Designing a minibinder against CutA

How can a small helical protein cover a patch of nonpolar side chains while accommodating the charges around it? This site on the divalent-cation tolerance protein CutA, from Alphaproteobacteria, sets methionine, leucine and proline among aspartates and glutamates, which are costly to separate from water.

Target sequence: MIHVSTTCPDLDSARMLACTALQARLAASANITPGIRSLFHWRGTIEEQEEVGLTLKTRAAHRQSLMELIEEEHPCDLPVIIWEEVGAGSDAEAWVSEETGGD

Starting binder, 85 residues: SESERLRARLRELIDRAIRLGSRVAMMGSNDERAAELVSRTLRALRRARRALRGEASEEELRALIAELEGLIRELREEIRRLEAQ

Co-folded model of the target and the binder:
Amino acid sequence: MIHVSTTCPDLDSARMLACTALQARLAASANITPGIRSLFHWRGTIEEQEEVGLTLKTRAAHRQSLMELIEEEHPCDLPVIIWEEVGAGSDAEAWVSEETGGD
Amino acid sequence: SESERLRARLRELIDRAIRLGSRVAMMGSNDERAAELVSRTLRALRRARRALRGEASEEELRALIAELEGLIRELREEIRRLEAQ
């Protein structure tokens, strides 16, 4: 399976984006992590803000479609969206496949 | 200034749309109409945040305000429909 991850400006925004991906069956689950302190370069300075993390679990075959959905629907103007392959137990792999494989 | 007033109004509407959109997303988890409205709301929030970050004209700010006001009305109606189900 894979994780696809991004950050959102607040919990409700992360929830809306997560629900969009889940309803499309492009993800089996979403983990939402509040309390992220982000530091980043902006216009020659290092800026700081609070963000909320969103991690979506899905099958590798859905990677492109899920990343495209997040890119189109993301409530931030300049989102960073990353993905990674992860190993999981066989029951978890089967569950992710079933919830996202309704083809 | 008028620009500052419009930006403050837009920020207020963003906050309202986020809260209502989150409610619709949760209440309408298997409802395609609700999902479409959430998608439209997310896209409008993106444009509104882009405008607040940049040098948006007063005309552009007024258009975004009107769009978010309309979406907020739709979101409230959608909540009522989902509650009636």

Every structure and outcome here is computed, and none is measured. Each trial makes replacements in the incumbent, the best binder so far, and is judged against it.

1. Q: Binder Ile18, in helix 1, rests against target Asp10 and Asp12, and binder Ser29, in the loop, makes a backbone hydrogen bond to target Gln23. Could I18A with S29I give a tighter hold? A: Yes, a far tighter predicted hold, and both replacements enter the incumbent. Ala18 only grazes target Asp10, Asp12, Ser13 and Met16, Ile29 brushes target Cys19 and Gln23, and binder Arg49 gains a hydrogen bond to target Ser13. Removing nonpolar bulk beside the aspartates may help, though either replacement could be responsible.

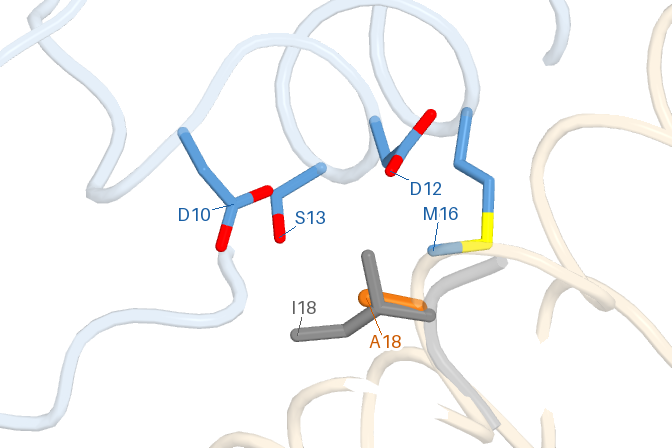
I18A beside target Asp10, Asp12, Ser13 and Met16, with the old side chain gray, the new one orange and target residues blue. Dashes in these pictures mark polar contacts in a single prediction; the text follows the consensus of the predictions, so the two can differ.

2. Q: In helix 2, binder Arg46 hydrogen-bonds to the target's Glu71 backbone and lies along its Pro75, Cys76 and Asp77, the last also touched by binder Arg50. Does R46D with R50M compromise recognition? A: Yes, predicted recognition is severely compromised. Met50 keeps the Asp77 contact, while Asp46 meets Pro75 and bonds to the Asp77 backbone. This brings like charges together, a plausible source of the loss.

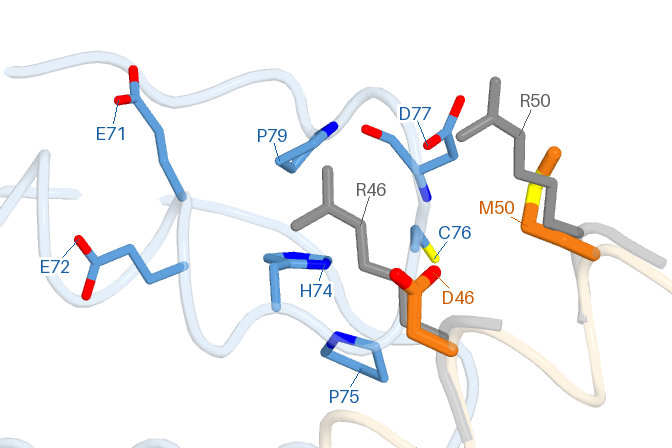
R46D and R50M near target Glu71, Pro75, Cys76 and Asp77.

3. Q: Binder Met26 leans on target Arg15, and binder Leu42 sits against target Met16, Glu73 and Pro75. How does binding shift, if at all, with M26F and L42T? A: Predicted binding shifts sharply downward. Phe26 touches target Arg15 and Cys19, but Thr42 keeps only Glu73. Threonine may be too short and polar to span Met16 and Pro75, although the phenylalanine could also contribute.

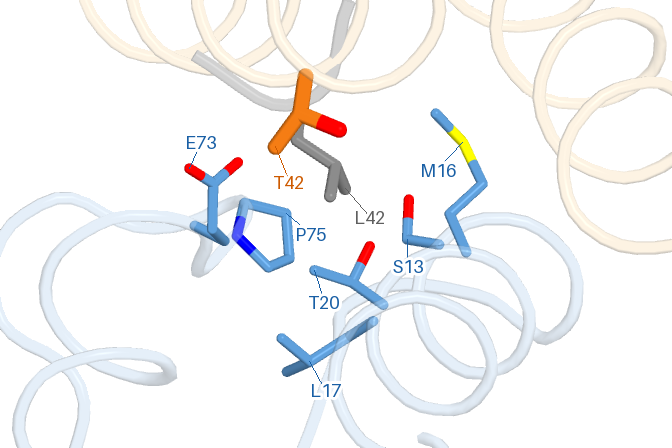
L42T with target Met16, Glu73 and Pro75.

4. Q: Binder Arg19 skims target Asp12, and binder Ser39 hydrogen-bonds to target Glu73. Does R19N with S39Y help, hurt or make no difference? A: It hurts predicted binding. Asn19 remains at the fringe of Asp12, while Tyr39 lies against target Thr20 and Glu73 without the hydrogen bond. These small changes in contact do not clearly explain the decline.

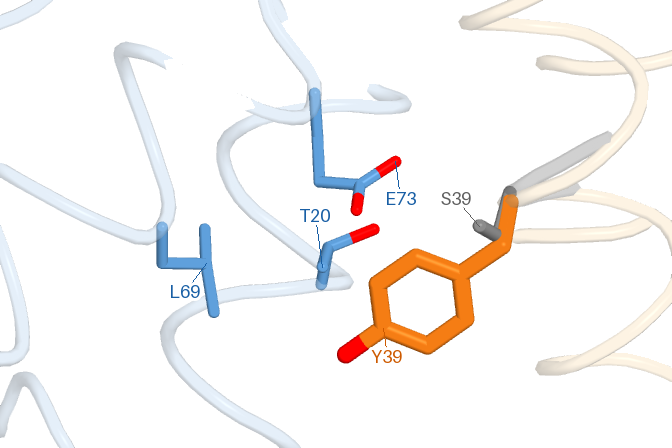
S39Y with target Thr20, Leu69 and Glu73.

5. Q: Binder Leu42 contacts target Met16, Glu73 and Pro75, and binder Arg50 contacts target Asp77. Is L42V with R50P affinity-enhancing, affinity-reducing or neutral? A: Strongly affinity-reducing, by prediction. Val42 falls short of Pro75, Pro50 has no lasting partner, and binder Arg53 loses target Trp42 and Asp77. Proline lacks the backbone hydrogen that a helix uses for bonding, so it may disturb helix 2 and compound valine's shorter reach.

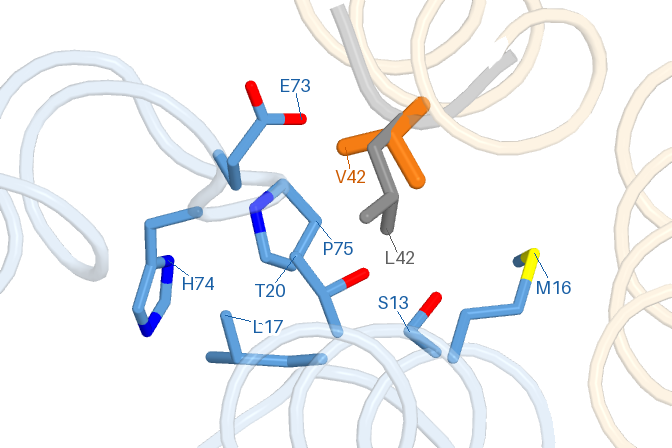
L42V with target Met16, Glu73 and Pro75.

6. Q: Binder Arg19 skims target Asp12. Binder Arg49 touches target Pro9, forms a salt bridge with its Asp10, and hydrogen-bonds to its Ser13 and Pro75 backbone. With R19H and R49V, would the binder hold on more firmly? A: No, far less firmly in the model. His19 still skims Asp12, but Val49 merely brushes Pro75, and binder Leu42 loses target Glu73 and Pro75. Dismantling the arginine's polar network is the likely cost.

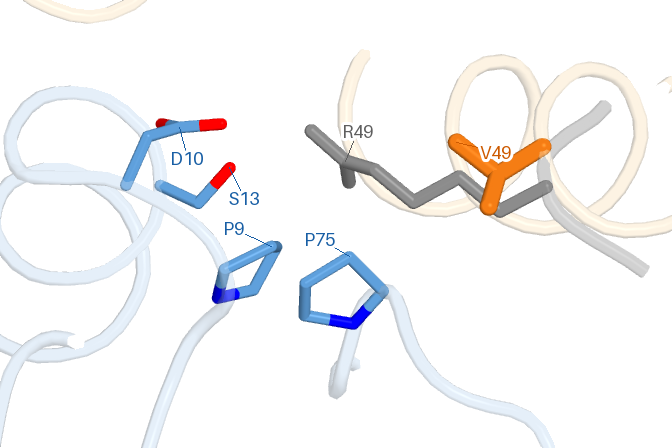
R49V with target Pro9, Asp10, Ser13 and Pro75.

7. Q: Binder Ile29 lightly meets target Cys19 and Gln23, while binder Leu42 rests on target Met16, Glu73 and Pro75. Could I29S with L42M tighten the hold? A: No, the predicted hold stays similar, and the incumbent stands. Ser29 grazes Gln23, and Met42 reaches target Met16, Leu17, Thr20 and Pro75. Long, nonpolar methionine appears to do leucine's job. The return to serine also hints that I18A matters more than S29I in trial 1, unless the present replacements offset each other.

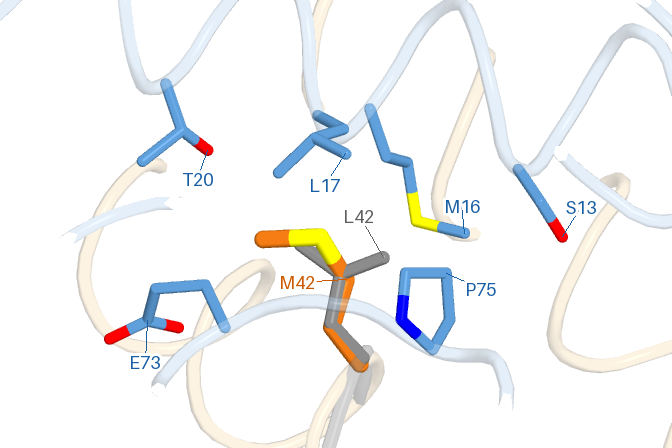
L42M with target Met16, Leu17, Thr20 and Pro75.

8. Q: Binder Ala18 lies just within reach of target Asp10, Asp12, Ser13 and Met16, and binder Gly21 grazes that same methionine. Does A18E with G21D compromise recognition? A: Yes, predicted recognition suffers greatly. The binder cannot be placed reliably, so there are no new contacts to interpret. Added negative charge near the target's aspartates and crowding at Met16 are both possible causes.

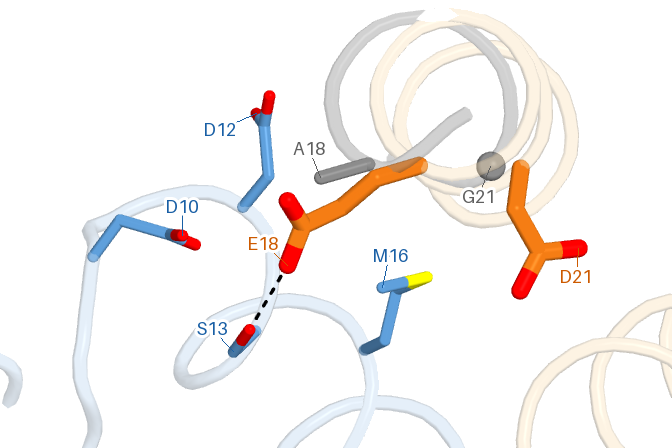
A18E and G21D with target Asp10, Asp12, Ser13 and Met16.

9. Q: Binder Gly21 makes faint contact with target Met16, and binder Val38 packs against it. Which way, if any, does binding shift with G21Y and V38N? A: It shifts far downward in the prediction, and no dependable arrangement of the complex emerges. Tyrosine may not fit where glycine sits, and asparagine would give Met16 a polar neighbor in place of a nonpolar one.

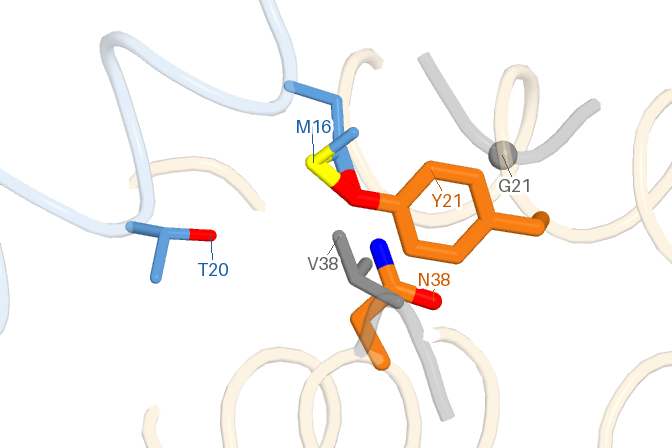
G21Y and V38N with target Met16 and Thr20.

10. Q: Binder Ala18 sits lightly by target Asp10, Asp12, Ser13 and Met16, and binder Leu42 covers target Met16, Glu73 and Pro75. Does A18E with L42S enhance affinity, reduce it or leave it alone? A: It greatly reduces predicted affinity. Glu18 puts its charge beside both aspartates, Ser42 retains only Glu73, and binder Arg46 loses target Pro75 and Cys76. Repulsion and lost nonpolar packing probably act together.

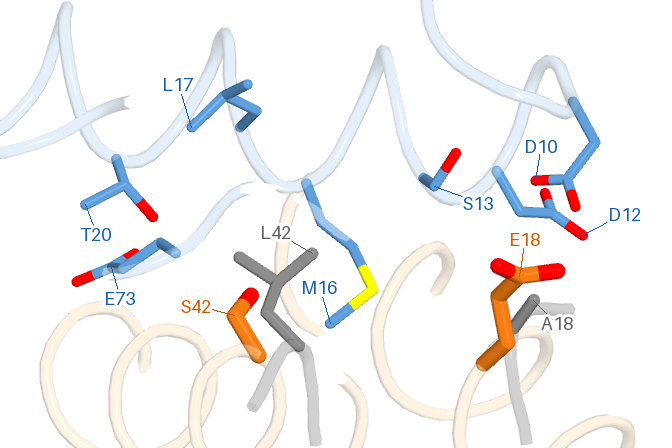
A18E and L42S with target Asp10, Asp12, Met16 and Glu73.

11. Q: Binder Leu42 spans target Met16, Glu73 and Pro75, while binder Arg53 touches target Trp42 and pairs with target Asp77. Is L42E with R53K helpful, harmful or neutral? A: Very harmful to modelled binding. Glu42 keeps Met16 and hydrogen-bonds to the target's Leu17 backbone, but lies near the like charge of Glu73. Lys53 finds no stable contact. A carboxylate in this partly nonpolar, acidic spot probably costs more than its hydrogen bond repays.

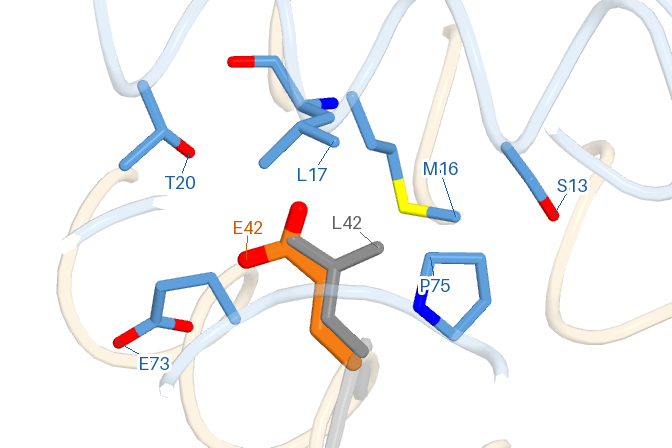
L42E with target Met16, Leu17, Glu73 and Pro75.

12. Q: Binder Leu42 lies on target Met16, Glu73 and Pro75, and binder Arg49 links target Pro9, Asp10, Ser13 and Pro75. Would L42Q with R49K make the grip firmer? A: No, the computed grip is far weaker. Gln42 touches Met16 and hydrogen-bonds to target Thr20 and the Glu73 backbone, but leaves Pro75. Lys49 only grazes the arginine's partners. Keeping similar size or charge seems insufficient: glutamine is polar, and lysine lacks arginine's broad hydrogen-bonding tip.

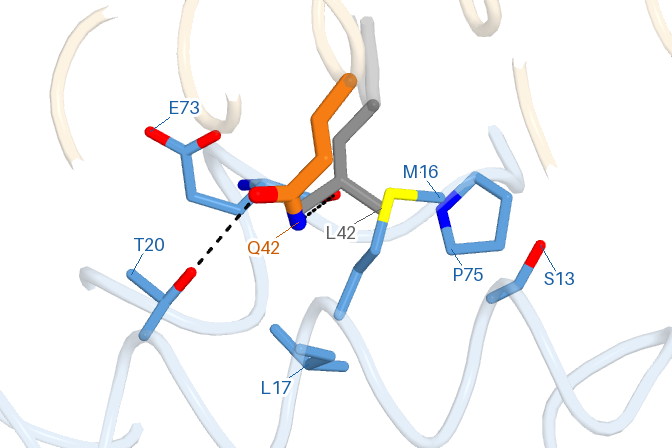
L42Q with target Met16, Thr20, Glu73 and Pro75.

13. Q: Binder Ala35 just reaches target Gln23, and binder Ser39 hydrogen-bonds to target Glu73. Could A35N with S39R give a tighter hold? A: No, the expected hold stays similar, so the incumbent is unchanged. Asn35 hydrogen-bonds to Gln23, and Arg39 lies across target Thr20 and Glu73. Binder Gly28 loses its backbone bond to Gln23, so gains and losses may cancel.

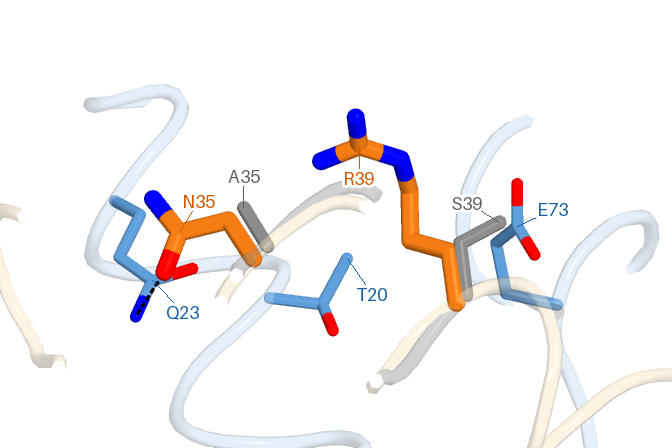
A35N and S39R with target Thr20, Gln23 and Glu73.

14. Q: Binder Ser39 bonds to target Glu73, and binder Leu45 makes only glancing contact with target Ser13, Met16 and Pro75. Does S39R with L45Y compromise recognition? A: No, predicted recognition improves, and both replacements join the incumbent. Arg39 rests on target Thr20 and Glu73. Tyr45 fits against target Pro9, Ser13 and Pro75 and hydrogen-bonds to target Asp10, while binder Arg49 gives up its salt bridge and hydrogen bonds. Elsewhere, binder Thr41 meets target Met16 and binder Arg50 pairs with target Asp77. Given trial 13, the tyrosine's ring and hydroxyl are the likelier source of the gain, though L45Y is not tested alone.

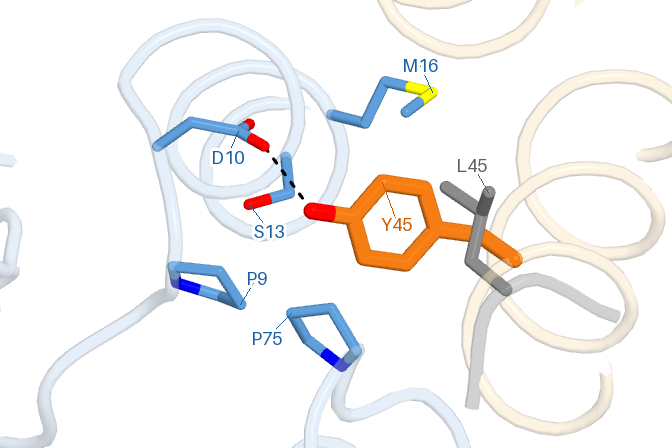
L45Y with target Pro9, Asp10, Ser13, Met16 and Pro75.

15. Q: Binder Arg43 forms a salt bridge with target Glu73, and binder Arg49 now simply rests on target Pro9. How does binding shift, if at all, with R43E and R49E? A: Predicted binding shifts downward. Glu43 sits against the like-charged Glu73, and Glu49 scarcely reaches target Pro75. Turning attraction into repulsion along an acidic surface is the probable reason.

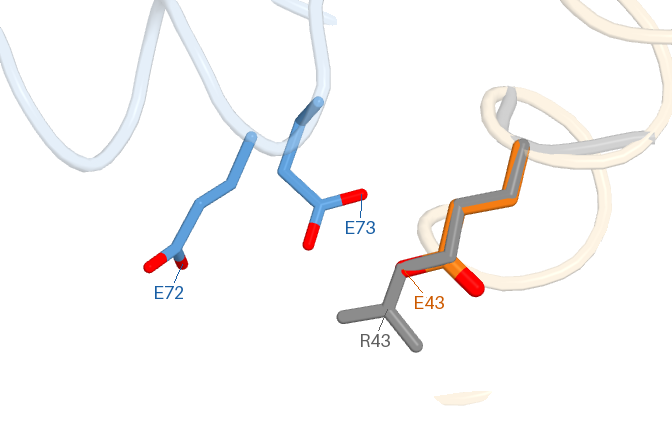
R43E with target Glu72 and Glu73.

16. Q: Binder Ser22 hydrogen-bonds to target Asp12 and Arg15, whereas binder Glu36 has no regular partner on the target. Is S22A with E36R affinity-enhancing, affinity-reducing or neutral? A: Neutral in the prediction, and neither is kept. Ala22 nestles against Asp12 and Arg15, and Arg36 stays unengaged. The serine's hydrogen bonds may bring little net benefit, since water can satisfy the same groups.

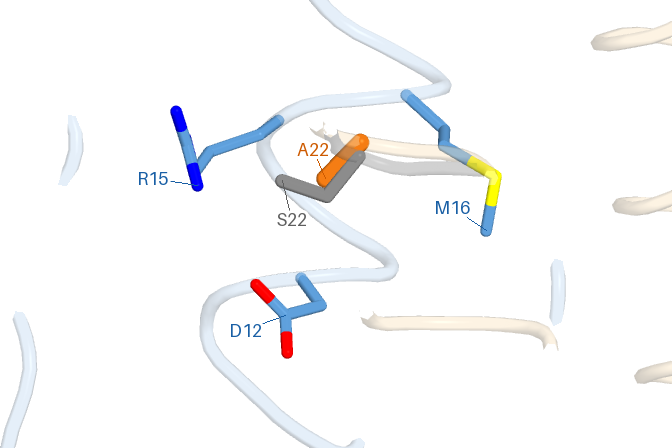
S22A with target Asp12, Arg15 and Met16.

17. Q: Binder Arg49 touches target Pro9, and binder Arg53 forms a salt bridge with target Asp77. Does R49H with R53E help, hurt or neither? A: Neither, as modelled, so the incumbent remains. His49 keeps the Pro9 contact, and Glu53 makes no persistent one. Position 49 seems less demanding with binder Tyr45 present, and Arg53 may be dispensable because binder Arg50 also pairs with Asp77.

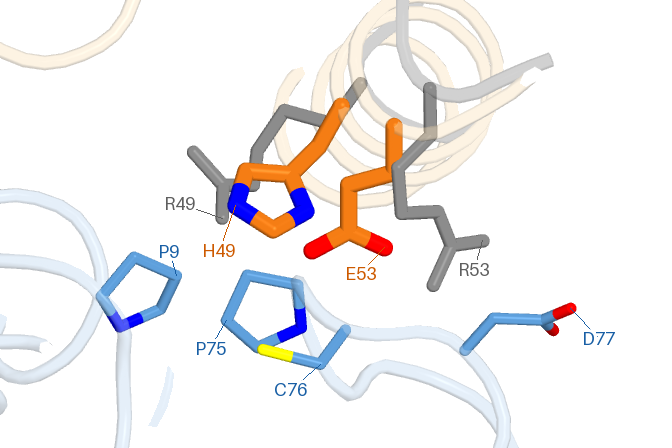
R49H and R53E with target Pro9, Pro75, Cys76 and Asp77.

18. Q: Binder Ser22 bonds to target Asp12 and Arg15, and binder Arg39 lies over target Thr20 and Glu73. With S22F and R39S, would the binder hold on more firmly? A: No, it is predicted to hold far less firmly. Phe22 meets target Arg15 and Cys19 but leaves Asp12, and Ser39 regains its hydrogen bond to Glu73. Since alanine is tolerated at 22, the ring's bulk is a likelier problem than the missing hydroxyl, though losing Arg39 may contribute.

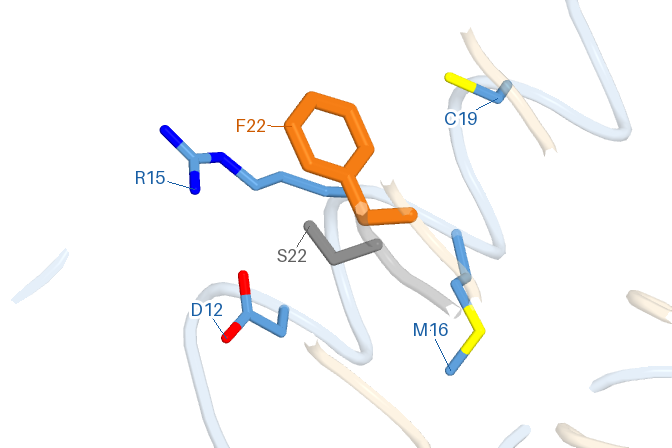
S22F with target Asp12, Arg15, Met16 and Cys19.

The best design overall comes from trial 14. It carries I18A, S29I, S39R and L45Y, and is predicted to bind far better than the start, with a confidently modelled interface.

Final sequence: SESERLRARLRELIDRAARLGSRVAMMGINDERAAELVRRTLRAYRRARRALRGEASEEELRALIAELEGLIRELREEIRRLEAQ

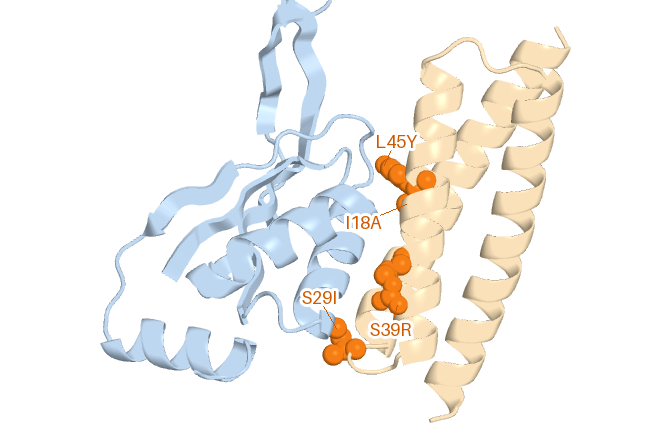
The whole final complex, with the target pale blue, the binder pale orange and side chains that differ from the start as orange spheres.

The predictions favor a nonpolar center bordered by positive charge, carried mostly on helix 2. Binder position 42 does best with leucine or methionine reaching both target Met16 and Pro75, while binder Ala25, Val38 and Thr41 also surround Met16. Tyrosine at 45 appears to suit target Pro9, Pro75 and Asp10. Binder Arg43, Arg46 and Arg50 engage the target's acidic stretch from Glu71 to Asp77, and the favored designs keep small residues at 18, 21 and 22 on helix 1. Binder positions 29, 35 and 36 look more forgiving, as do 49 and 53 once Tyr45 is present.

The predictions disfavor short or polar side chains at binder position 42, acids at 18, 21, 43 or 46, large rings at 21 or 22, and proline within helix 2. Because the replacements come in pairs, each of these preferences is an inference from the pattern across trials.